# Shaping an antibody interface against PqqD

The target is PqqD, the pyrroloquinoline quinone biosynthesis peptide chaperone from Spiribacter: MNGDVRVRLSAGMRLQWETAQSAYVMLYPEGMIKLNEPAGEILSRCDGRTVDALIGDLQQAFPRADLTADVITFLEEADSKGWLRTTKGEDDGY

The starting binder is an antibody Fv with a heavy chain (HC) and a light chain (LC): VH: EVQLQESGTELVKPGASVKISCKASGYRFKLGESHWVKQRPEQGLEWIGYIMPANGKTKYNEKFKVKATLTADQSSSTAYMQLNSLTSEDSAVYFCKRTYLLIDLESYWGQGTTLTVSS VL: DIELTQSPSSLSASLGGKVTITCKASQDVNGFVGWYQHKPGKGPRLLIHYASSLLPGIPSRFRGSGSGRDYSFSISNLEGGDIATYYCLQTLDGYTFGGGTKLEIK

The site includes strand residues Met32 to Lys34, a loop through Asn36, and helical surfaces carrying Pro38, Leu67, Asp70 and Phe74. The HC loops cover the helices and Asn36, while the LC meets the strands and Gln21.

Binder residues always carry HC or LC, and all others belong to the target. Numbering is sequential along each chain. All structures and binding effects here are inferred by computation rather than measured.

## CDR-H1 and the flanks of CDR-H3

Round 1 combines HC L31I and HC D104Y, and scores below the starting design. HC Leu31 originally rests against Pro38, Leu67 and Asp70, whereas HC Asp104 only grazes Ile33. Isoleucine branches closer to the backbone and may fit the leucine's patch poorly, but the variant has no reliable pose to confirm this.

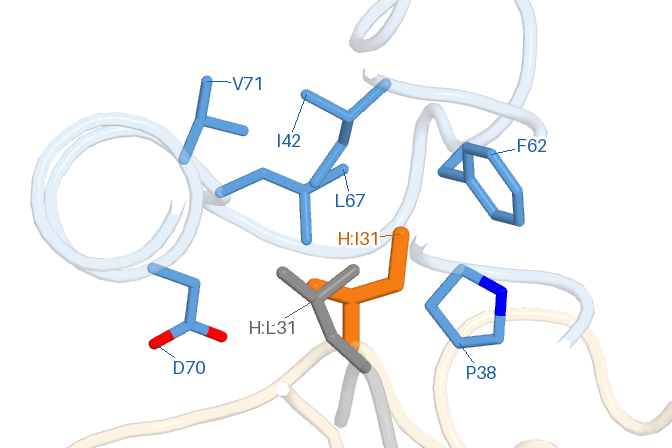
HC L31I is shown near Pro38, Leu67 and Asp70, with the old side chain gray, the new one orange and target residues blue. Here and below, any dashes link polar atoms that lie close in one sampled model; the text follows the consensus of the predictions, so the two can differ.

Round 2 pairs HC D104Y with LC L92P, and the predicted effect is neutral. Neither new residue holds a steady target contact. The backbone hydrogen bond from LC Thr91 to Lys34 disappears, perhaps offset by new bonds from HC Leu31 to Asp70 and LC Gln90 to Gln21. The tolerance of HC D104Y here casts suspicion on HC L31I in round 1.

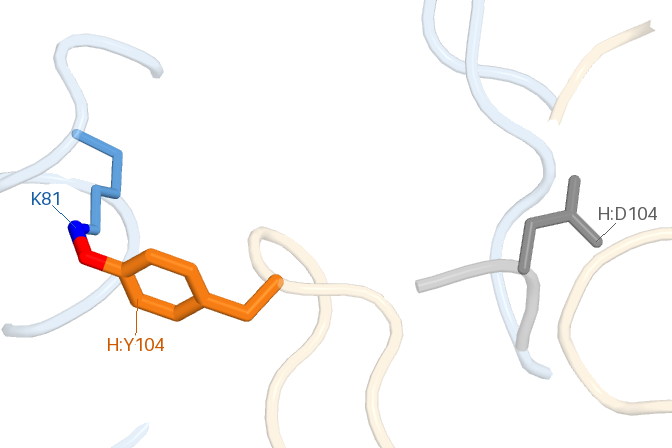
HC D104Y appears near Lys81, with the old binder overlaid on the new pose.

Round 3, HC L31P with HC T99F, is predicted to weaken binding greatly. No dependable pose emerges. Proline could distort CDR-H1 and give up the leucine's packing, while phenylalanine adds bulk where HC Thr99 just brushes Asn36.

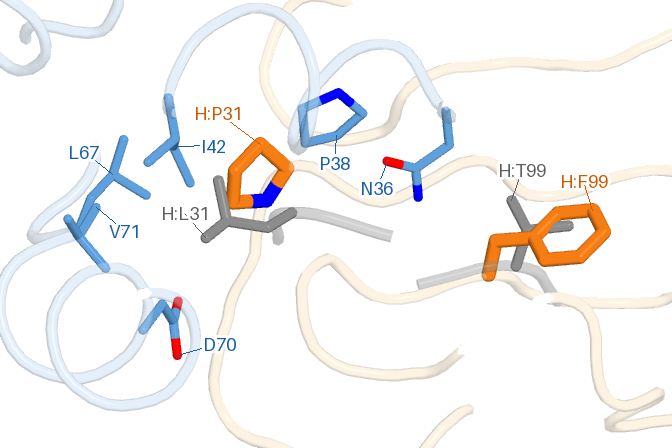
HC L31P and HC T99F are overlaid on the earlier pose near Asn36, Pro38 and Asp70.

## The strand face and the Asp70 patch

With HC K59Y and LC F32R, round 4 is expected to give a weaker binder. HC Lys59 has no stable target contact, but LC Phe32 in CDR-L1 lies across Gln21, Val25, Met32 and Lys34. The variant's placement is uncertain, though a positive charge seems ill suited to a partly hydrophobic surface beside a lysine.

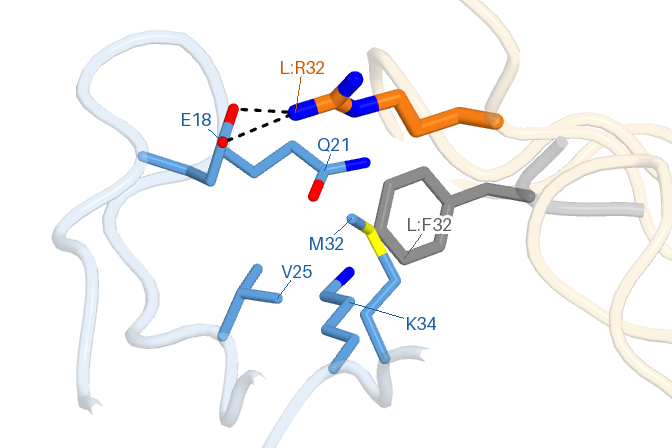
LC F32R is shown with Gln21, Val25, Met32 and Lys34.

Round 5 makes HC K30H and LC T91Q, with a negative predicted effect. Beforehand, HC Lys30 bonds to the Asp66 backbone and leans on Leu67, and the LC Thr91 backbone bonds to Lys34. Without a trustworthy new pose, the cause remains open.

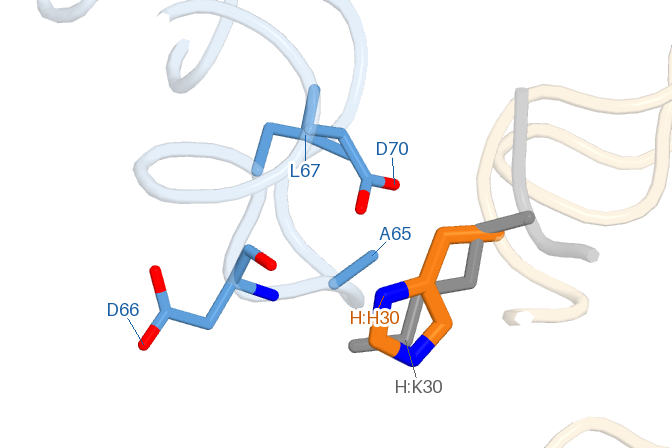
HC K30H is shown beside Asp66, Leu67 and Asp70.

Round 6 brings together HC R28N, HC L31R, LC F32M and LC Y50F, and scores far below the start. The changes remove the charge that pairs HC Arg28 with Asp70, put a charge in the HC Leu31 patch, and alter both LC aromatics on Met32. Any of these could matter, and the new contacts cannot be assigned.

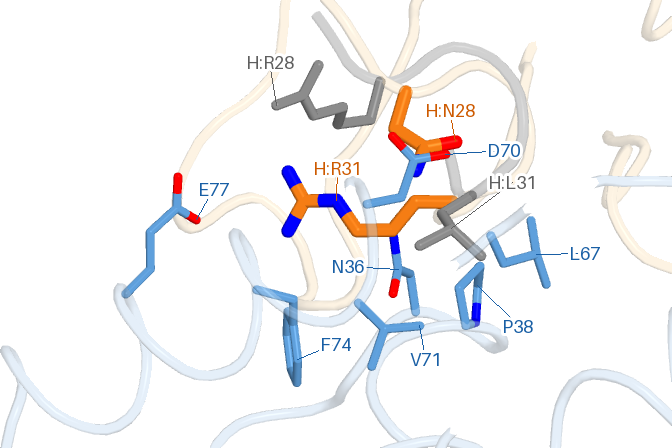
HC L31R and HC R28N are overlaid on the earlier pose near Pro38, Asp70 and Phe74.

In round 7, HC L31W and HC G32V are predicted to weaken binding. The pose is unresolved, but tryptophan may be too large for the space by Pro38 and Leu67. HC Gly32 has no steady contact, although valine there could restrict the loop's shape.

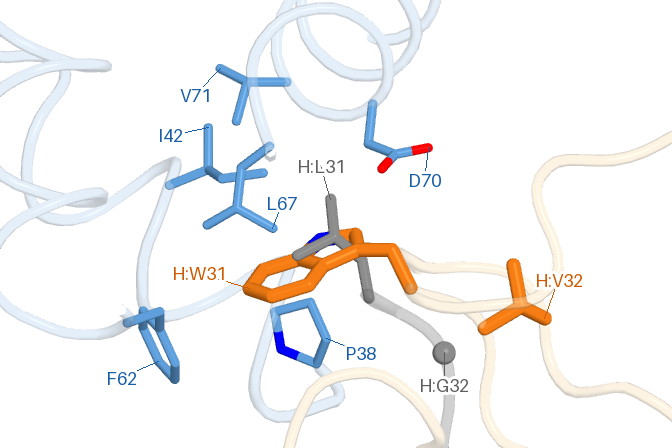
HC L31W and HC G32V appear with Pro38, Ile42, Leu67 and Val71.

Round 8 joins HC D104N to LC F32R, and the predicted effect is strongly negative. Again the ring over Val25 and Met32 is gone and no reliable pose results. The drop exceeds that of round 4, so the partner changes seem to matter too, despite their sparse original contacts. The start remains the best design so far.

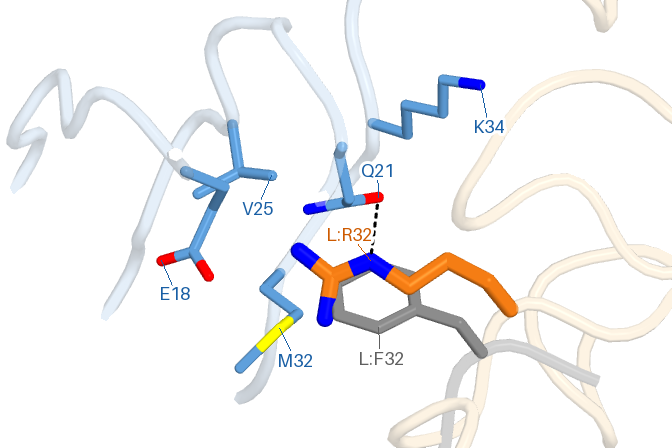
LC F32R is drawn among Glu18, Val25, Met32 and Lys34.

## CDR-H2 and the CDR3 loops

Round 9 introduces HC M52I and LC L92Y, and scores above the start. HC Ile52 keeps the methionine's contacts with Glu37 and Pro38 using a less flexible side chain. LC Tyr92 reaches Ala20 as well as Gln21, and HC Leu31 picks up Val71. Reduced flexibility or wider packing could explain the gain, and both changes carry forward.

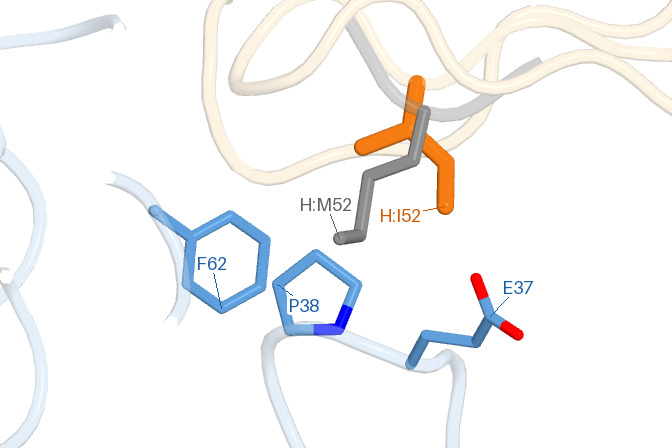
HC M52I is shown with Glu37, Pro38 and Phe62.

Round 10 tries HC Y100F, HC I103F, LC Y50F and LC Y95V, scoring about level with the best design so far. HC Phe100 settles against Phe74 and Glu77, where the tyrosine made only glancing contacts, and LC Phe50 adds Gly31. HC Phe103 gains a backbone bond to Lys34 but loses Leu35 and Asn36, while LC Val95 gives up a faint touch on Lys34. Gains and losses may cancel, and nothing is kept.

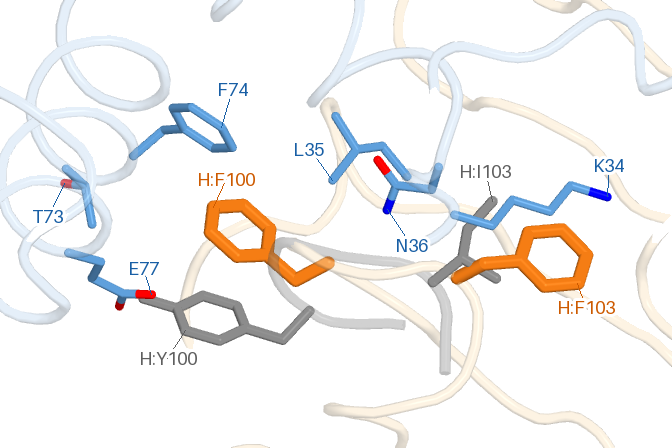
HC Y100F and HC I103F appear with Lys34, Asn36, Phe74 and Glu77.

Round 11, HC R28E with LC Y92F, leaves predicted binding about the same and is not adopted. HC Arg28 at this stage rests on Thr73 without its Asp70 salt bridge, which may explain why charge reversal is tolerated. HC Glu28 hardly reaches Asp70, but HC Phe29 and HC Lys30 gain contacts there. LC Phe92 trades Ala20 packing for a backbone bond to Lys34.

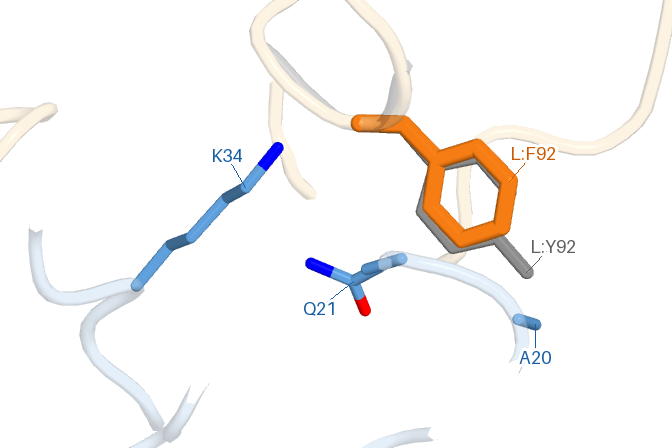
LC Y92F is shown near Ala20, Gln21 and Lys34, with the old binder overlaid on the new pose.

Round 12 combines HC E33K, HC Y100L, HC I103V and LC T91K, and is expected to give a much weaker binder. All the original residues touch the stretch from Lys34 to Glu37, including HC Glu33, which bonds to the Glu37 backbone. Lysine cannot accept such a bond through its side chain, and LC Lys91 might repel Lys34. These ideas stay tentative because the variant cannot be placed reliably.

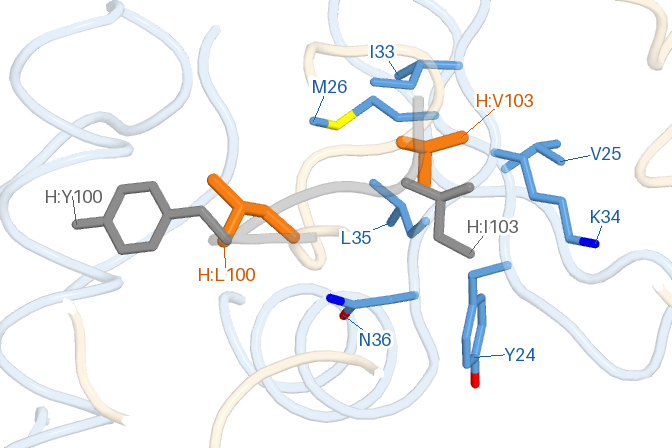
HC I103V and HC Y100L are overlaid on the earlier pose near Ile33, Lys34, Leu35 and Asn36.

## Around Asn36

Round 13 makes HC K30L and HC L102G, which are predicted to strengthen binding greatly. HC Leu30 exchanges the lysine's Asp66 bond for packing against Asp70 as well as Leu67. HC Gly102 surrenders the leucine's packing on Ile33, Leu35 and Trp83, yet its neighbours gain: HC Thr99 and HC Leu101 form backbone bonds with Asn36, and HC Leu105 reaches Trp83. Removing a side chain may let CDR-H3 settle closer, though neither change is tested alone. Both are kept.

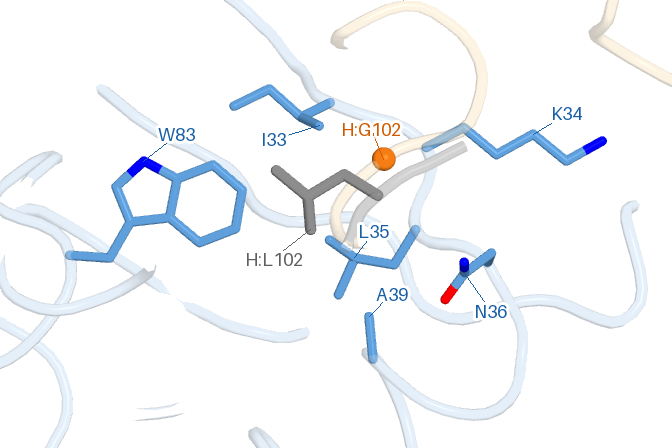
HC L102G is shown with Ile33, Leu35, Asn36 and Trp83.

For round 14, HC E33D, HC A54V, HC I103T and LC F32W have a positive predicted effect. The shorter HC Asp33 bonds to Asn36 and no longer holds a negative charge close to Glu37, which gains a bond from HC Asn55. HC Val54 offers Phe62 a larger hydrophobic group, and LC Trp32 adds Gln21 and Ile33 to the ring's current contacts.

These gains apparently outweigh the losses. HC Thr103 rests on Ile33, giving up the isoleucine's hold on Lys34 through Asn36, and HC Leu31 leaves Leu67 and Val71 for Phe74 and a backbone bond to Asn36. The whole set carries forward.

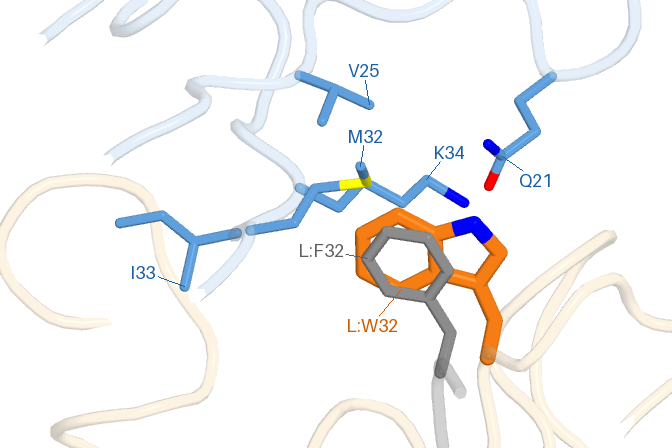
LC F32W is shown against Gln21, Val25, Met32, Ile33 and Lys34.

## The helix from Asp70 to Lys81

Round 15 tests HC R28I, HC F29Q, HC T103S and HC E106F, and scores far below the best design so far. HC Phe106 replaces a salt bridge to Lys81 with packing on Trp83, HC Ser103 scarcely reaches Ile33, and HC Val54 loses Phe62. These losses may outweigh the contact HC Ile28 gains with Asp70. HC position 29 only skims Asp70 either way, so contacts say little about its role.

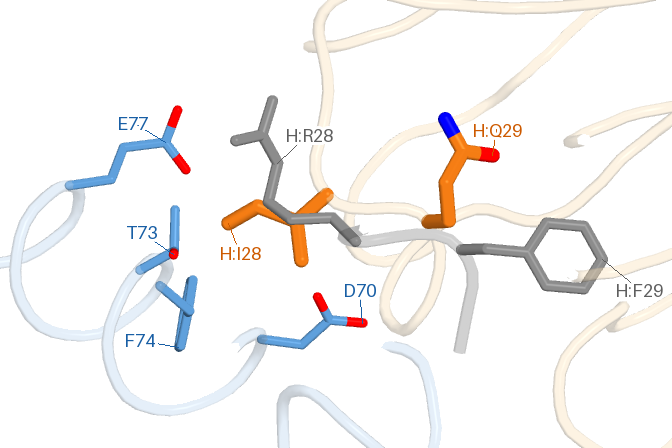
HC R28I and HC F29Q appear near Asp70, Thr73 and Phe74.

Round 16 pairs HC L101Q with LC T91N, and predicted binding is essentially unchanged. HC Gln101 keeps Phe74 and adds a hydrogen bond to Glu77, perhaps compensating for lost packing on Lys81 and Trp83. LC Asn91 preserves the backbone bond to Lys34. Neither change is retained.

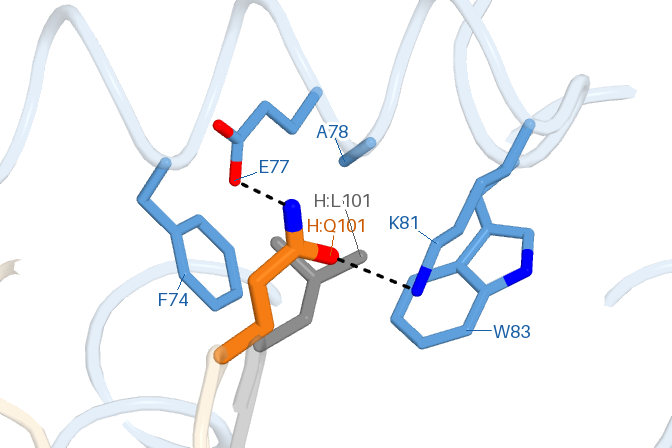
HC L101Q is shown with Phe74, Glu77, Lys81 and Trp83.

## The whole interface

The best design overall comes from round 14 and scores far above the start. It carries HC K30L, E33D, M52I, A54V, L102G and I103T, plus LC F32W and L92Y.

Its sequence is: VH: EVQLQESGTELVKPGASVKISCKASGYRFLLGDSHWVKQRPEQGLEWIGYIIPVNGKTKYNEKFKVKATLTADQSSSTAYMQLNSLTSEDSAVYFCKRTYLGTDLESYWGQGTTLTVSS VL: DIELTQSPSSLSASLGGKVTITCKASQDVNGWVGWYQHKPGKGPRLLIHYASSLLPGIPSRFRGSGSGRDYSFSISNLEGGDIATYYCLQTYDGYTFGGGTKLEIK

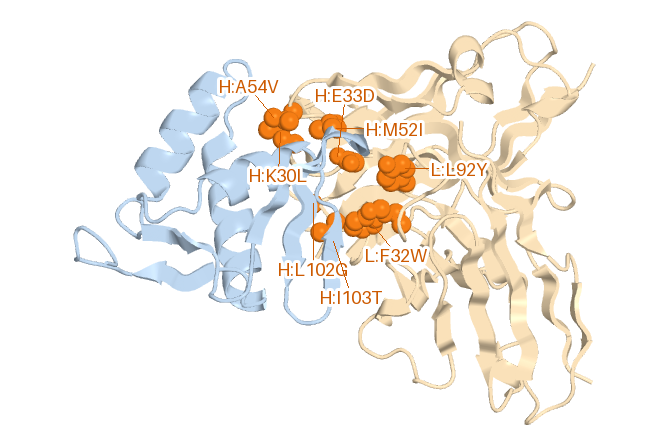
The final complex shows the target in pale blue and the binder in pale orange, with side chains that differ from the start as orange spheres.

On the helical side of PqqD, the predictions favor aliphatic groups: HC Leu30 against Asp70, HC Leu31 among Pro38, Ile42 and Phe74, and HC Ile52 and HC Val54 on Pro38 and Phe62. Over the strands, they favor a broad aromatic ring at LC position 32, with another at LC position 92 beside Gln21.

At the centre, they favor small residues that hydrogen bond to Asn36, namely HC Asp33 and, through its backbone, HC Gly102. At the edges, HC Lys57 and HC Glu106 supply complementary charges for Glu37 and Lys81.

Because changes always come in groups, these preferences are inferences. The predictions argue against replacing HC Leu31, placing positive charges at LC positions 32 and 91 or HC position 33, and giving up the Lys81 salt bridge.